Q: The target is a MORN repeat protein from a Rhodospirillaceae bacterium: MRNKIFAAFIMLVALSNTVYSESLSGKQVVMRDGITYSKLTNEPYDGAVINFFPNGQLDYKGSFKNGRKEGIWVGYYLDGQLRFKGRYKNGKRHGRWETKTKFGQKKRWQSGLFKNDIRVSD

The starting binder is a nanobody: QLQLVESGGGLVQAGGSMRLSCAASGSFSGYIMGWHRQAPGKQRELVAAILDDFSDYDDSVKGRFTISRDNTKNTVYLQMNSLKVEDTAVYYCARTTVNGPIQTYWGQGTQVTVSS

Modelled complex:
Amino acid sequence: MRNKIFAAFIMLVALSNTVYSESLSGKQVVMRDGITYSKLTNEPYDGAVINFFPNGQLDYKGSFKNGRKEGIWVGYYLDGQLRFKGRYKNGKRHGRWETKTKFGQKKRWQSGLFKNDIRVSD
Amino acid sequence: QLQLVESGGGLVQAGGSMRLSCAASGSFSGYIMGWHRQAPGKQRELVAAILDDFSDYDDSVKGRFTISRDNTKNTVYLQMNSLKVEDTAVYYCARTTVNGPIQTYWGQGTQVTVSS
């Protein structure tokens, strides 16, 4: 019955109440033992994450559920070429994955159809 | 032609706050909108960027600055709090393509001066 360990802790920490963004940056999360935590709450992170290169280009974006990667993830090289795109389910690759070198060549072992992190076909 | 017009800069005392605006003459949906700054004698550097509802910040401004946007006004904002003298710079708004051939449009810049 008393499983509210986190609730009393999650105070809104009187941040400046800035609600113009609904995601964390890649610098505001940390992975420990396979689980990604919010540095703001110290709890497994639920939400979106994005990171930009210093030149303003998109590095990567995706989301987490209970600290594990979930949904579509995409990342790019500094010059805007695709680095990876695919779906995670409960932290494991699931579905079609496209992964490329910085020269645009397909990385065969990290591309194709995945099920629970296992590459099952091209 | 896309135009980006920054406004809201000026002189402010350290510890103070200021909000910059960047009005775009066209839609920025699907583009990266960013604020960059260039201090005297230094290279232009990314301060904050936003793509849709996802945002990120340079470590030097994290926790003090907030980027946001209003799609109905095609306007991007930079709320700057707890300003420091080292934040003194010309601030530029930019619109950048997400992938493929990179194309960036720059505004003319707005001066922010933080006095001690």

With each chain numbered sequentially, not by an antibody scheme, how does the binder sit?

A: Every structure and effect here is predicted, and none is measured. Binder I32, A49, L51 and D56 gather around target F52, while binder F54 lies against target S23, A48, I50 and K61. CDR3 meets target Q57, Y76, D79 and G80, and framework L46 rests on target P54 and G56.

Q: What do I32K, L51W and T96S do together, one in each CDR?

A: They are predicted to diminish binding. In the parent sequence, I32 and L51 both touch target F52 and L58, and T96 grazes target Q57. The variant has no reliable placement. Charge and bulk may suit that hydrophobic patch poorly, but no single mutation can be blamed.

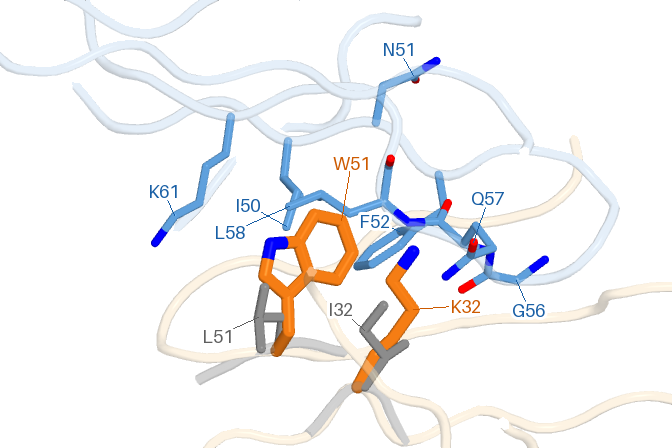
I32K and L51W are overlaid on the parent's pose near target F52 and L58, with old side chains gray, new ones orange and target residues blue. In every panel, a dashed line is a polar contact in that particular model; some don't hold up in repeat predictions, and the text doesn't count them.

Q: What about I102Y in CDR3?

A: It is computed to be unfavorable. Isoleucine fits against target Q57 and D79, whereas the tyrosine variant's pose is uncertain. The ring may be too large there.

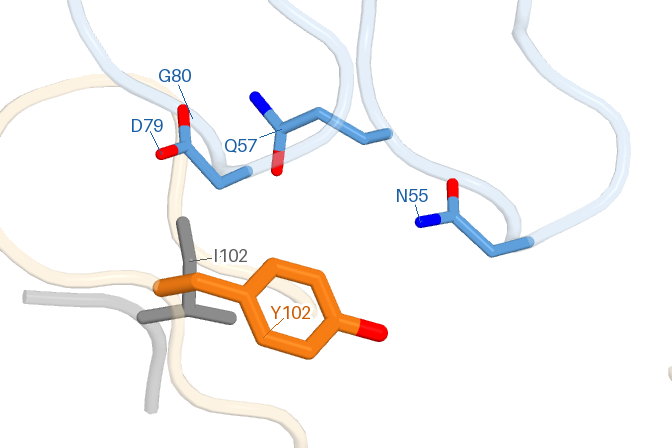
I102Y is shown with target N55, Q57, D79 and G80.

Q: And I32Q in CDR1?

A: This variant is predicted to bind more weakly. I32 nestles against target F52, Q57 and L58, and with glutamine no dependable pose emerges. A polar amide probably matches those largely nonpolar neighbors poorly.

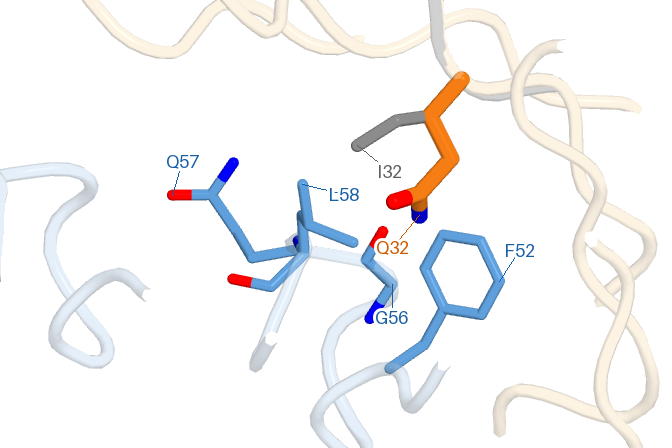
I32Q is overlaid on the parent's pose beside target F52, Q57 and L58.

Q: How does S55D in CDR2 fare?

A: Predicted binding is about unchanged, so the parent sequence stays. A backbone hydrogen bond to target S23 gives way to a salt bridge with target R2. Elsewhere, binder I102 reaches target G80, but contacts with target Q28 and Q57 are lost, so the changes may cancel.

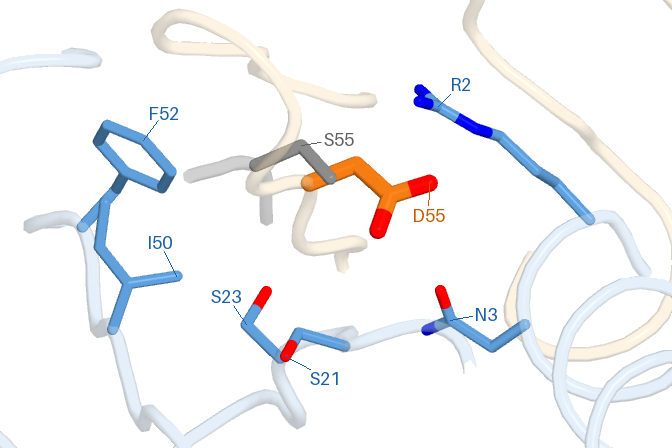
S55D is shown with target R2 and S23.

Q: What happens with G100F in CDR3?

A: It is predicted to boost binding and joins the parent sequence. The backbone hydrogen bond with target G80 survives, and the new ring lies against target G80 and Q81. That added packing seems to outweigh losing binder T97's backbone hydrogen bond to target Q57.

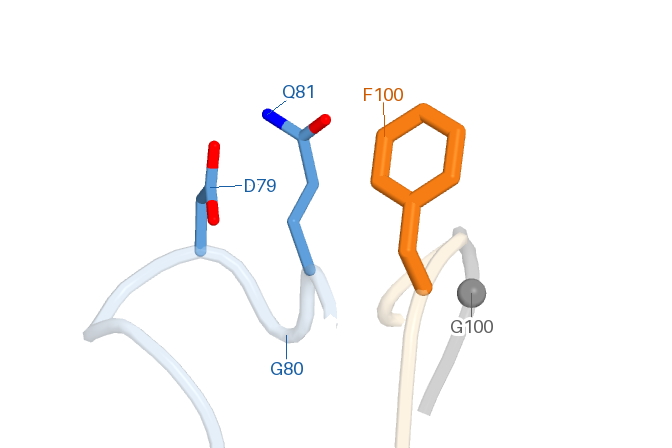
G100F is shown with target D79, G80 and Q81.

Q: What of F54L in CDR2 with N99G in CDR3?

A: The pair brings a large predicted gain, and both carry forward. Leucine keeps the contacts with target S23, A48 and I50. N99 rests on target Y76, which glycine only brushes, and binder D52 gains a salt bridge with target K61. Smaller side chains may let the loops settle better, though neither mutation is isolated.

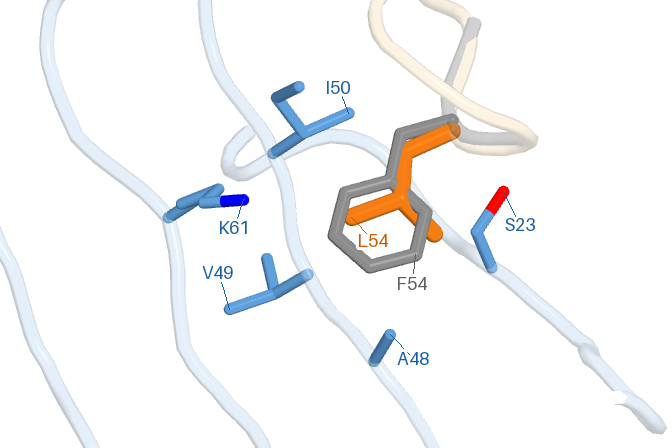
F54L is shown with target S23, A48, I50 and K61.

Q: Suppose D53L in CDR2 comes with G99L and I102K in CDR3?

A: That variant is far inferior by the score. In the parent sequence, D53 skims target S23, G99 skims target Y76 and G80, and I102 sits against target Q57, D79 and G80. The variant cannot be placed with confidence, so crowding in CDR3 is only a guess.

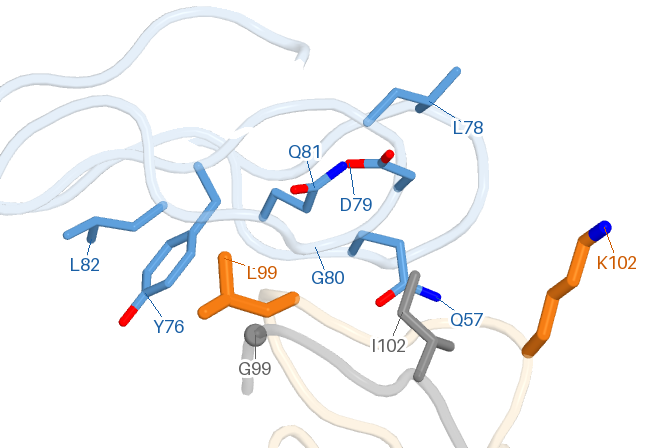
I102K and G99L are overlaid on the parent's pose near target Q57, Y76 and D79.

Q: How about F28I in CDR1, D56A in CDR2 and T104L in CDR3?

A: The variant is predicted to bind more tightly and becomes the parent sequence. Alanine keeps D56's packing against target F52 but gives up its hydrogen bonds to target S25 and F52 and its salt bridge with target K27. Binder position 28 has no steady contact either way, and 104 loses a faint one with target Q57. Binder T96 now packs against that glutamine and hydrogen-bonds to it, while binder L51 leaves target L58 and binder D52 loses its salt bridge. These mixed changes do not clearly explain the gain.

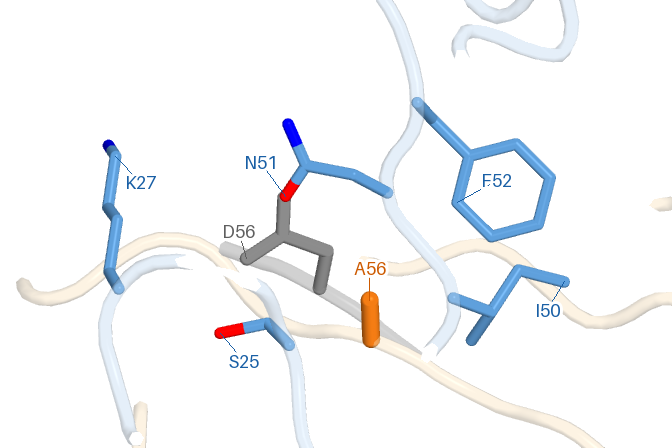
D56A is shown with target S25, K27 and F52.

Q: And G99L with I102L, both in CDR3?

A: They bring a large predicted loss. G99 lightly touches target Y76 and G80, and I102 meets target Q57 and D79, but the variant has no trustworthy pose. Both variants containing G99L fare much worse, suggesting a need for glycine's small size or flexibility, although both also alter I102.

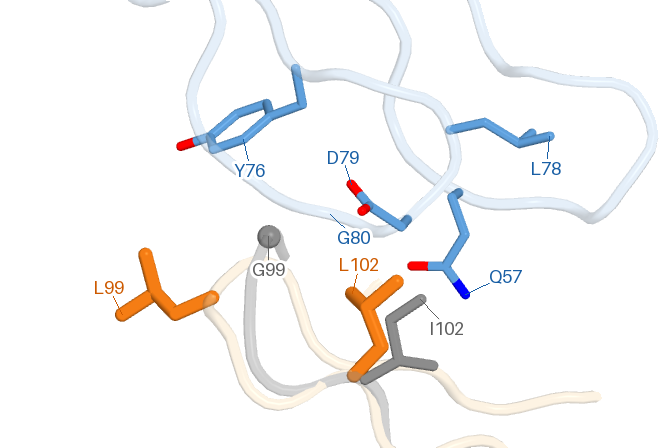
I102L and G99L are overlaid on the parent's pose near target Q57, Y76 and G80.

Q: What comes of D53G in CDR2 with F100G and I102S in CDR3?

A: The combination is predicted to diminish binding. Binder position 53 has no steady contact before or after. Glycine keeps the backbone bond to target G80 but loses the ring's packing, and serine leaves target D79 and only grazes target Q57. Binder T96 also loses its hydrogen bond. Thinner CDR3 contact is the likely cost, despite regained contacts with target L58 and K61.

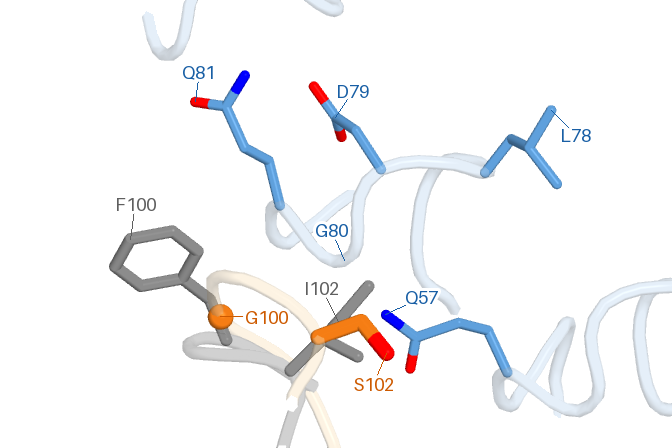
F100G and I102S are shown with target Q57, D79, G80 and Q81.

Q: What if the same two loops take D53Y, L54Y and F100W?

A: This is computed to be unfavorable. Y53 gains contact with target V19, both tyrosines hydrogen-bond to target S21, and Y54 and W100 keep their predecessors' contacts. The contacts leave the loss unexplained.

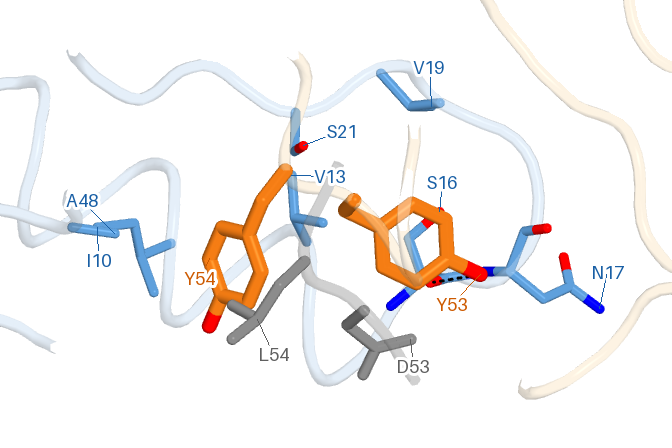
L54Y and D53Y are shown with target V19, S21 and A48.

Q: How do F100P and I102L in CDR3 compare?

A: The variant is inferior by the score. Proline touches target Q81 but loses the packing and backbone hydrogen bond with target G80. Leucine keeps isoleucine's partners and adds target G80, while binder L51 shifts from target I50 to L58. Proline's lack of a backbone NH is a plausible cause, though it is not tested alone.

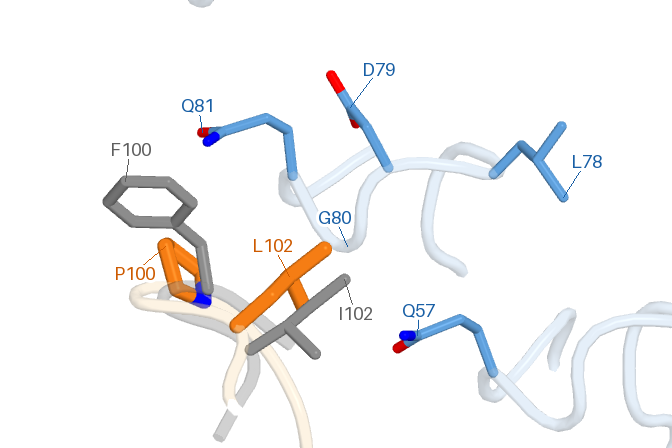
I102L and F100P are shown with target Q57, D79, G80 and Q81.

Q: And F100Y by itself?

A: It is computed to be about neutral, and F100 stays. Tyrosine keeps the backbone bond to target G80 and the packing against target G80 and Q81, so its hydroxyl seems to add little.

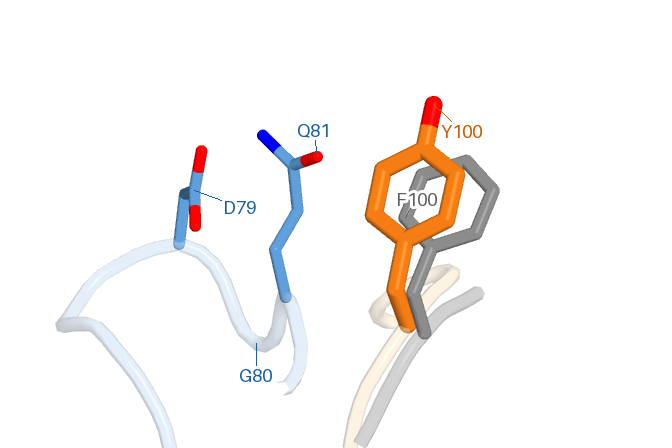
F100Y is shown with target D79, G80 and Q81.

Q: What does I32M do in CDR1?

A: The variant is predicted to bind far more weakly. Methionine touches the same target F52, Q57 and L58, so the contacts do not explain it. Perhaps isoleucine's compact, branched shape fits better than a flexible chain.

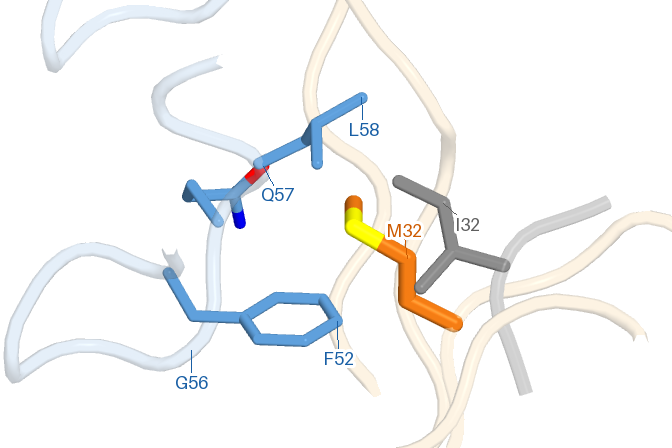
I32M is shown with target F52, Q57 and L58.

Q: What about I32S with A49V and L54N in CDR2?

A: They are predicted to diminish binding greatly. Serine trades I32's packing for a hydrogen bond to the backbone of target G56. Valine still touches target F52, and asparagine keeps target S23 and I50 but loses target A48. Despite new contacts elsewhere, reduced hydrophobic packing may be responsible, with each mutation's share unknown.

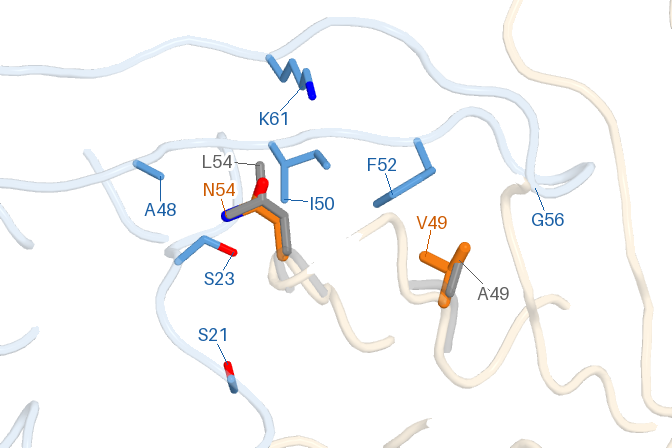
L54N and A49V are shown with target S23, A48, I50 and F52.

Q: How does I32W fare?

A: It is computed to be strongly unfavorable. Isoleucine's fit against target F52, Q57 and L58 gives way to an uncertain pose, possibly because tryptophan is too bulky.

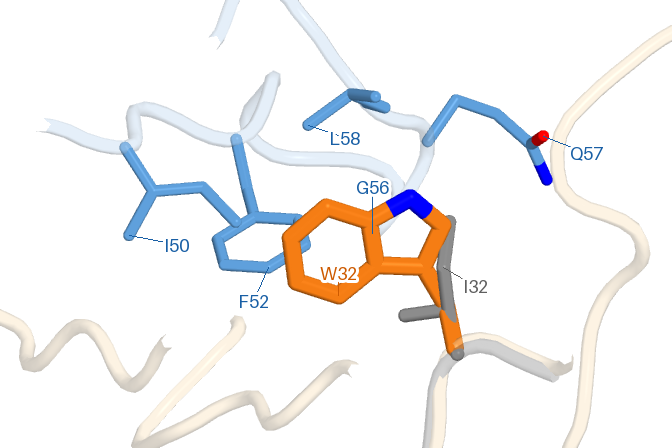
I32W is overlaid on the parent's pose beside target F52, Q57 and L58.

Q: Which design is best overall?

A: The one carrying F28I, F54L, D56A, N99G, G100F and T104L. It has a confidently modelled interface and is predicted to bind far more tightly than the start.

Its sequence is: QLQLVESGGGLVQAGGSMRLSCAASGSISGYIMGWHRQAPGKQRELVAAILDDLSAYDDSVKGRFTISRDNTKNTVYLQMNSLKVEDTAVYYCARTTVGFPIQLYWGQGTQVTVSS

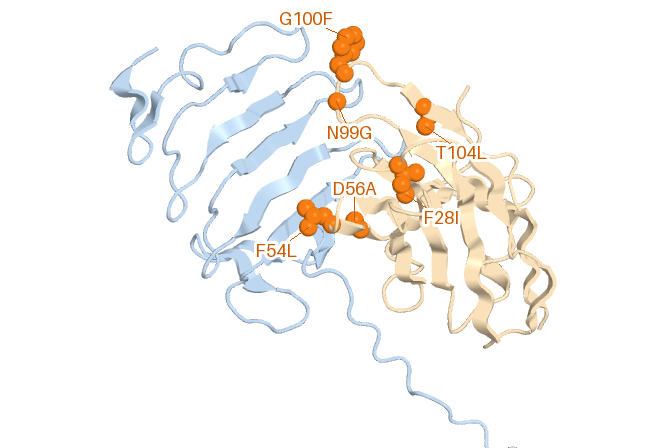
The whole final complex shows the target pale blue, the binder pale orange and side chains that differ from the start as orange spheres.

Q: What does this target want from a binder?

A: The predictions favor compact nonpolar side chains over target I50, F52 and L58, supplied by binder I32, A49, L51, L54 and A56. Isoleucine at 32 has the clearest support, since polar, flexible and bulky replacements each bring a predicted loss alone.

In CDR3, they favor phenylalanine or tyrosine at 100, with the backbone bonded to target G80, and isoleucine at 102 against target Q57 and D79. Binder T96 hydrogen-bonds to target Q57, and binder V98 covers target Y76. Support for binder L54, A56 and G99 comes only from combined mutations.

They argue against replacing I32, against tyrosine at 102 and, less certainly, against leucine at 99 or proline at 100. Overall, they favor well-fitted packing over simply adding polar contacts or bulk.